User: The target is a DUF6915 domain-containing protein.

Target sequence: MAAPHIHAISSVKKYGGKMEDYIPIHAKMDCSKAYFPDNRHRVLTHNMFWVKEVMIPIFGEVITNSDGKLVSVKDICEQHILEDFRHKFIPTPQDYIENMEFLEWMQNGRTIPNSAKLLYKSNSSITYKNSIEN

Starting minibinder: GIEKQIELLEEGIQEAIKEFPQYRGKYEKLKKIVGEDKKKMDKFKLAFFIFNLQVKMVEEFAEEGDLTEEQAEKFKKALFKILVSQTKSILQ

Modelled complex:
Amino acid sequence: MAAPHIHAISSVKKYGGKMEDYIPIHAKMDCSKAYFPDNRHRVLTHNMFWVKEVMIPIFGEVITNSDGKLVSVKDICEQHILEDFRHKFIPTPQDYIENMEFLEWMQNGRTIPNSAKLLYKSNSSITYKNSIEN
Amino acid sequence: GIEKQIELLEEGIQEAIKEFPQYRGKYEKLKKIVGEDKKKMDKFKLAFFIFNLQVKMVEEFAEEGDLTEEQAEKFKKALFKILVSQTKSILQ
């Protein structure tokens, strides 16, 4: 089940309405997955500054769900982040920078993280053992 | 090892600046403020690279029609303010 779908189920449980009311918001929060192959994608979007400066302008401060209820976009996004961090905290942008390791693959794909190797269909019978001569 | 990784991060930043050249002067200015402390410079360069990815996302939202051009410019300004705040926090 896709992560936006899981968050949308939680939104229906908490606010009512239907999953279709919330999926666009949760999908937009998780669109950062296109830029990182693992959970580090959250550095891009999973903080309340991104919610305030990007998400709210895109969707408005409230949506009206299928039941006619006004639901705060800030609250939907805040809950999305809390769910991703086991309801324990909401990282600040600085928290990510202080605790995120710098890794070679972050340098424009000069290496490929192990978790990503099975997902890429590039010209990539390439192993790093064999690429040294290039 | 880690020195080589920092040079590769710099290459990634230079590629991002080719795409968004308006940030070249800002990068050089902030880099000068951060100074010579290697750990602080590493954190700053990571923050700046992340900022450029966020700018790229905002540009794509505008291209897809999710944002107007005016909204995208406001968002990029807000993202840069966050980067400056992160840089100041790194210095402390």

Advisor: Every structure and binding outcome here comes from computation, not from experiment.

User: In the first trial, the binder has S to D at position 89. The serine, in helix 4, rests against target Q94. Should this change go into affinity maturation?

Advisor: It is optional; predicted binding seems unaffected. The aspartate rests against the same glutamine, so its negative charge apparently finds nothing new to do. The starting design remains the current lead.

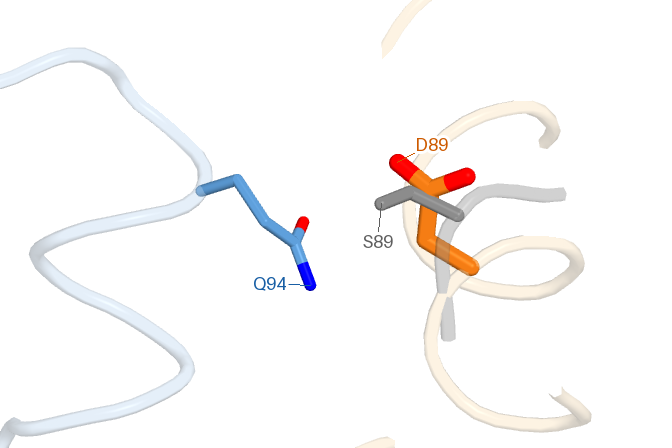
S to D at binder position 89 beside target Q94, with the old side chain gray, the new one orange and the target blue. The close-ups each come from a single predicted structure, whose polar contacts are dashed; the discussion ignores those that don't recur across predictions.

User: In helix 3, binder Q54 hydrogen-bonds to the backbone of target L44 and lies against L44 and W50. How does Q to T at position 54 alter recognition?

Advisor: Predicted recognition worsens sharply, and the change is dropped. The variant has no reliable placement on the target, so there are no new contacts to read. Threonine is shorter and branches close to the main chain, and it may be unable to reproduce either glutamine's hydrogen bond or its fit.

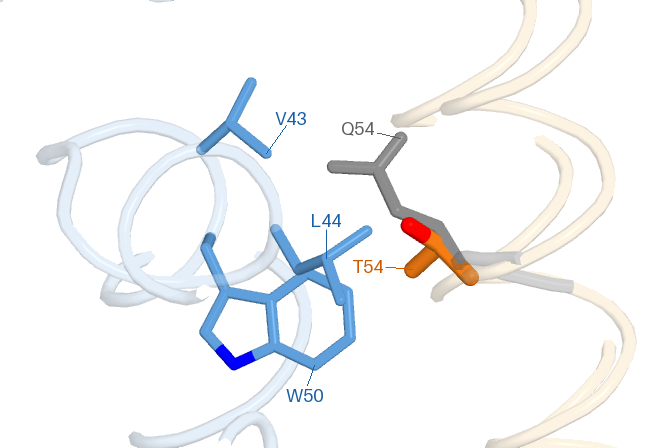
Q to T at binder position 54, laid onto the earlier design's pose, with target V43, L44 and W50.

User: Binder D42, in helix 3, has no consistent contact with the target. Is D to Q at position 42 a gain, a loss or a wash?

Advisor: A predicted gain, and this variant becomes the current lead. Q42 only grazes target F102, which hardly explains the result. Removing a negative charge may help, as may glutamine's greater tendency to form a helix.

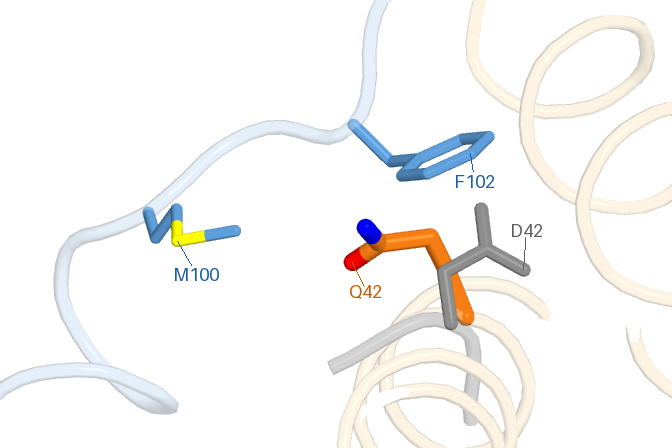
D to Q at binder position 42, with target M100 and F102.

User: Binder F49, also in helix 3, leans on target F102. Is F to Y at position 49 worth carrying forward?

Advisor: It is optional, as modelled binding is about the same. Tyrosine keeps the F102 contact and adds hydrogen bonds to the backbone of target M106 and Q107. These may only repay the cost of taking its hydroxyl out of water. The current lead keeps F49.

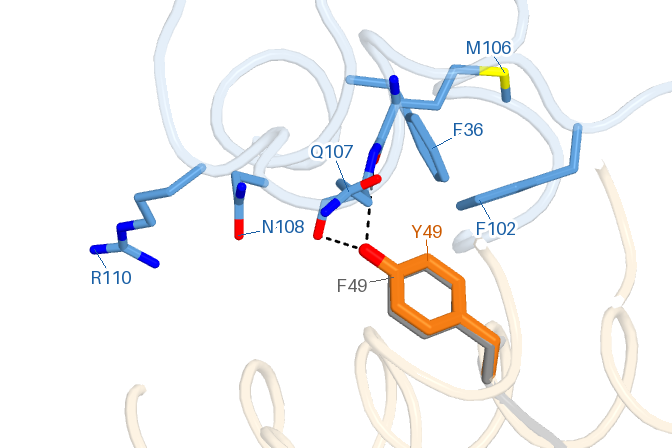
F to Y at binder position 49, with target residues including F102, M106 and Q107.

User: Back to binder Q54, with its bond to the target's L44 backbone and its contact with L44 and W50. What does Q to L at position 54 do to recognition?

Advisor: Recognition is predicted to worsen, so glutamine stays. Leucine still meets L44 and W50, but its side chain cannot hydrogen-bond. Binder M57 also loses touch with target T45, and binder V58 with target W50. The missing bond and the looser neighbours could both contribute.

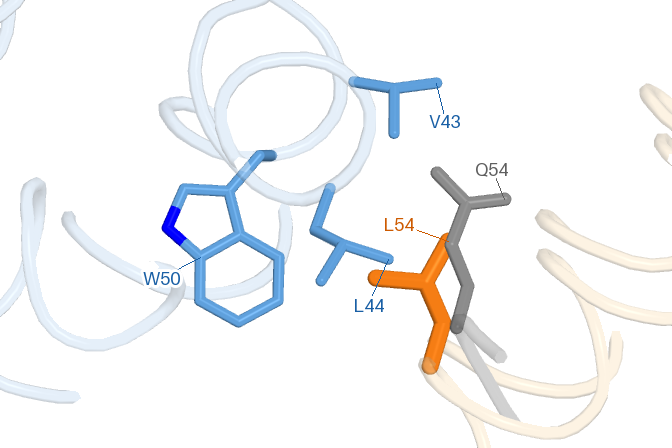
Q to L at binder position 54, with target V43, L44 and W50.

User: And replacing that same glutamine by Q to V at position 54: gain, loss or wash?

Advisor: A computed loss, leaving the current lead as it is. Valine touches target L44 and W50 without the backbone bond, and binder Q86 loses its contact with target Q94. In this design, nonpolar contact alone seems not to make up for glutamine.

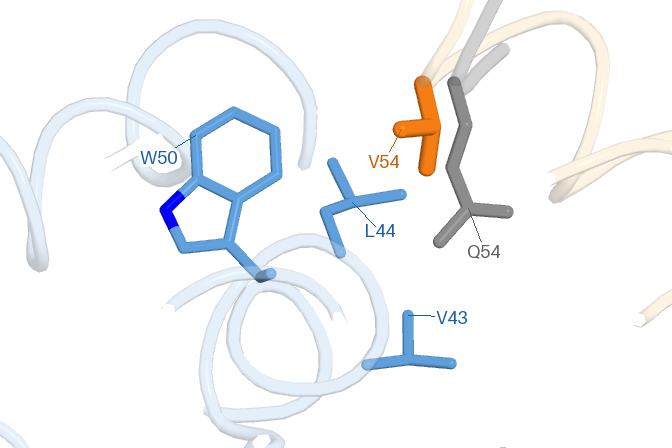
Q to V at binder position 54, with target V43, L44 and W50.

User: Binder I90, in helix 4, just brushes target Q94 and I97. Should I to V at position 90 go into affinity maturation?

Advisor: It can go either way; expected binding hardly moves. The smaller valine still brushes Q94 but no longer reaches I97, suggesting that this faint contact matters little. The current lead retains isoleucine.

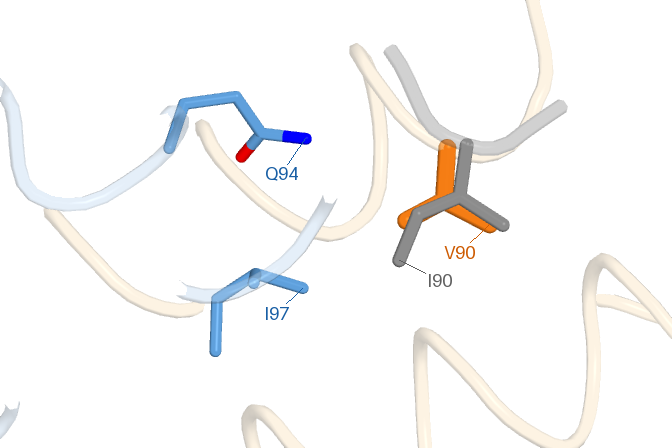
I to V at binder position 90, with target Q94 and I97.

User: In helix 1, binder K4 makes glancing contact with target E104. How does K to R at position 4 affect recognition?

Advisor: Predicted recognition is essentially unchanged, and lysine stays. Arginine does form a salt bridge with E104, but charge pairs exposed to water often bring little net benefit, which may be the case here.

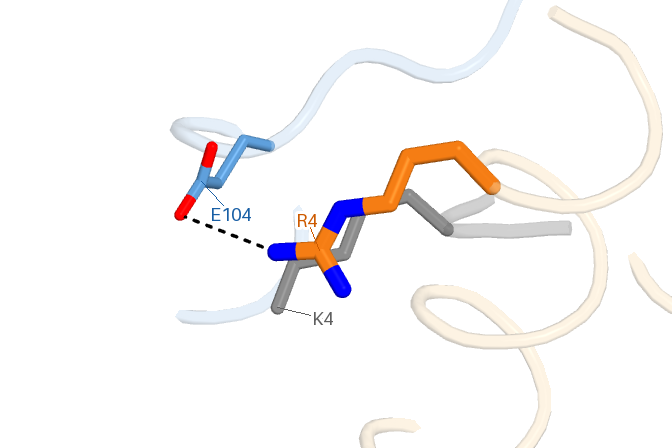
K to R at binder position 4, with target E104.

User: Binder I82, in helix 4, sits against target F49 and P93. Quick check on I to L at position 82: gain, loss or wash?

Advisor: A gain in predicted binding, so L82 joins Q42 in the current lead. Leucine has the same partners, so the contacts alone don't explain it. Its branch lies farther from the backbone, which may suit the helix better or let it settle more comfortably against the rings of target F49 and P93.

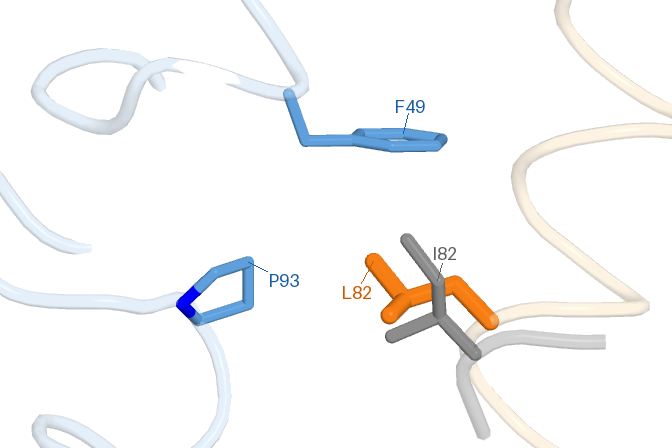
I to L at binder position 82, with target F49 and P93.

User: In the current lead, K43 of helix 3 only skims target I97 and E98. Does K to N at position 43 belong in affinity maturation?

Advisor: It is optional; computed binding is much the same. Asparagine sits more firmly against target I97, while binder Q86 loses contact with target Q94. These shifts may cancel, or both may be minor. The change is not carried forward.

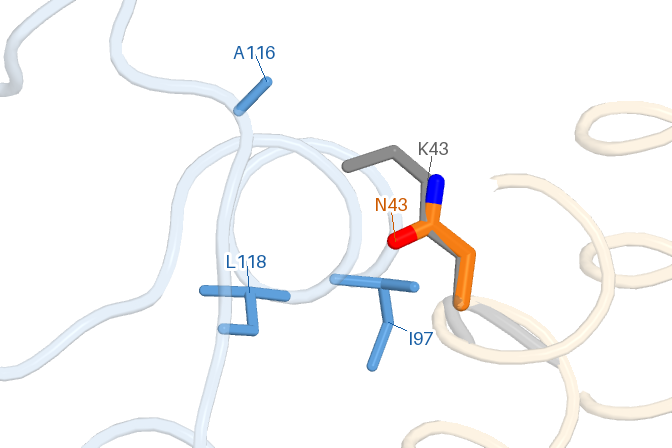
K to N at binder position 43, with the old binder laid onto the new pose and target I97, A116 and L118 shown.

User: Binder L82 now rests on target F49 and P93. How does L to A at position 82 alter recognition?

Advisor: Modelled recognition worsens, so leucine is kept. Alanine reaches target F49 but not P93, and binder Q86 again parts from target Q94. A lone methyl group probably leaves this hydrophobic patch underfilled. Since alanine is very comfortable in a helix, helix preference alone is unlikely to account for leucine's advantage.

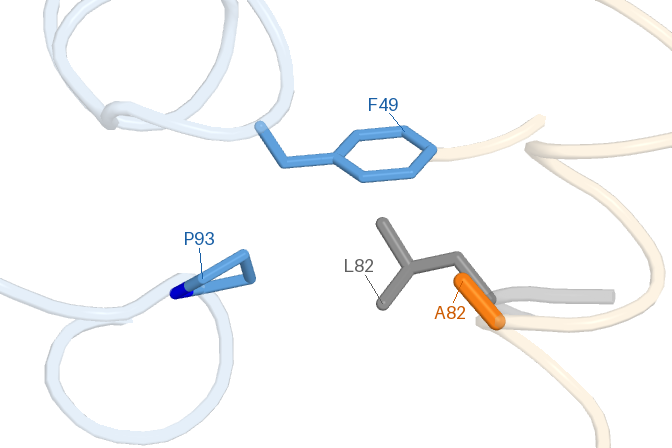
L to A at binder position 82, with target F49 and P93.

User: Binder I50, in helix 3, nestles against target V43 and L44. Is I to K at position 50 a gain, a loss or a wash?

Advisor: A large predicted loss, and isoleucine stays. No trustworthy bound arrangement emerges for the variant. The likely cause is that lysine would bring a charge onto a nonpolar surface, giving up water with no acidic partner in return.

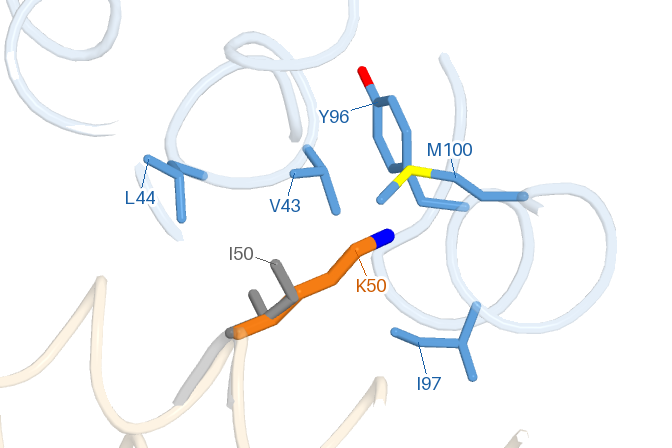
I to K at binder position 50, laid onto the earlier design's pose, with target V43, L44, Y96, I97 and M100.

User: Binder M57, in helix 3, stretches across target S32, Y35, L44, T45 and W50. Should M to I at position 57 be taken forward?

Advisor: That is optional, since predicted binding seems unaffected. Isoleucine gives up the small polar S32 and T45 but holds on to Y35, L44 and W50, which suggests that these bulkier, more hydrophobic partners matter most. The current lead keeps methionine.

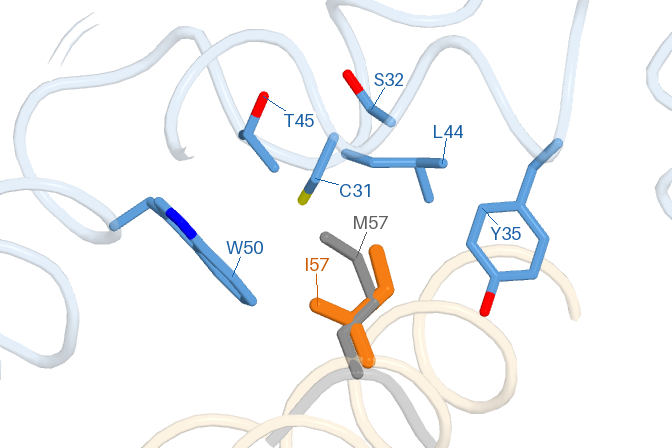
M to I at binder position 57, with target residues including S32, Y35, L44, T45 and W50.

User: Starting from the same methionine and its contacts, what does M to A at position 57 do to recognition?

Advisor: Recognition is expected to worsen, so the change is set aside. Alanine touches only target Y35. Binder L53 picks up a contact with Y35 too, while binder Q86 loses target Q94. The comparison with isoleucine suggests that position 57 needs enough bulk to reach target L44 and W50.

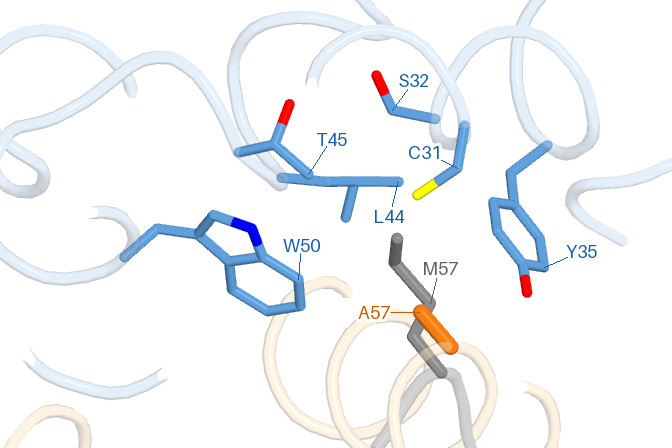
M to A at binder position 57, with target residues including Y35, L44 and W50.

User: Binder Q54 still bonds to the backbone of target L44 and lies against L44 and W50. With L82 now in the binder, is Q to V at position 54 a gain, a loss or a wash?

Advisor: A predicted wash this time, and the current lead keeps glutamine. Valine again meets L44 and W50 without the hydrogen bond, but now no contact is lost elsewhere. The two valine variants differ only at position 82, so leucine there may steady the interface enough to make the bond dispensable. Variation between predictions could also play a part.

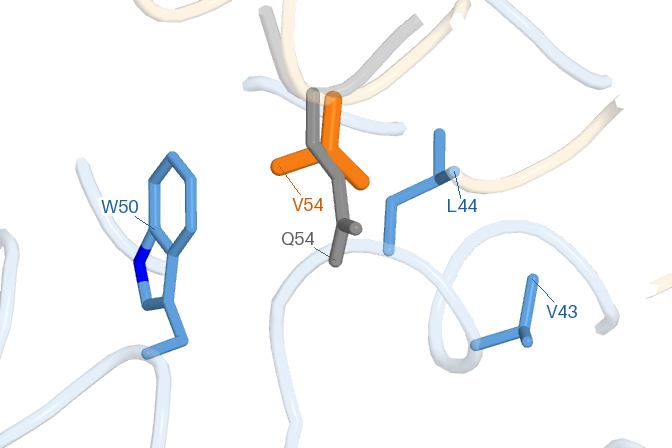
Q to V at binder position 54, with target V43, L44 and W50.

User: Binder F75, in helix 4, contacts target F49, W50, E53 and V54. Should F to I at position 75 go into affinity maturation?

Advisor: Yes; it is predicted to boost binding, and the variant becomes the current lead. Isoleucine touches only target E53 and V54, so added contact at this position is not the reason. Perhaps the smaller side chain lets the helix settle more easily than the rigid ring does.

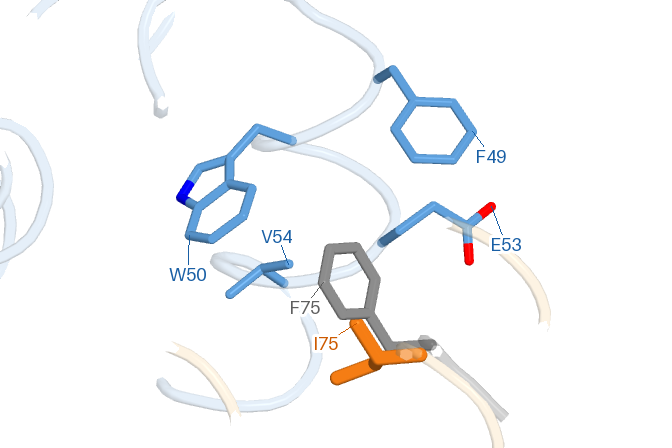
F to I at binder position 75, with target F49, W50, E53 and V54.

User: Which design ranks highest overall?

Advisor: The one combining D to Q at position 42, I to L at position 82 and F to I at position 75. Its predicted binding is far better than that of the start, and its interface is modelled with confidence.

Its sequence is: GIEKQIELLEEGIQEAIKEFPQYRGKYEKLKKIVGEDKKKMQKFKLAFFIFNLQVKMVEEFAEEGDLTEEQAEKIKKALFKLLVSQTKSILQ

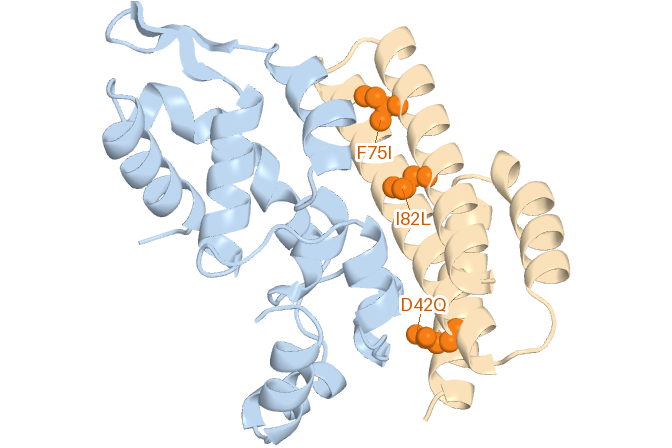
The whole final complex, with the target pale blue, the binder pale orange and the side chains that differ from the start as orange spheres.

User: What does this target want from a binder?

Advisor: The predictions favor a hydrophobic face built from binder helices 3 and 4. On helix 3, that means isoleucine at position 50 against target F36, V43 and L44, and methionine or isoleucine at 57 reaching target Y35, L44 and W50. Between them, glutamine at 54 bonds to the target's L44 backbone and is the most dependable choice, with valine matching it only in the design carrying L82. Glutamine is also preferred to aspartate at the peripheral position 42. On helix 4, shape seems to count as well as size: leucine at 82 against target F49 and P93, and isoleucine at 75 against target E53 and V54.

The final model also places binder F61 against target W50, V54 and I58, and pairs binder E64 and D66 with target K28, though no trial tests these positions. Extra polar bonds from binder positions 4 and 49 bring no clear predicted benefit.

The predictions argue against shrinking binder positions 57 or 82 to alanine, against leucine at 54, and most strongly against threonine at 54 or a charged lysine at 50.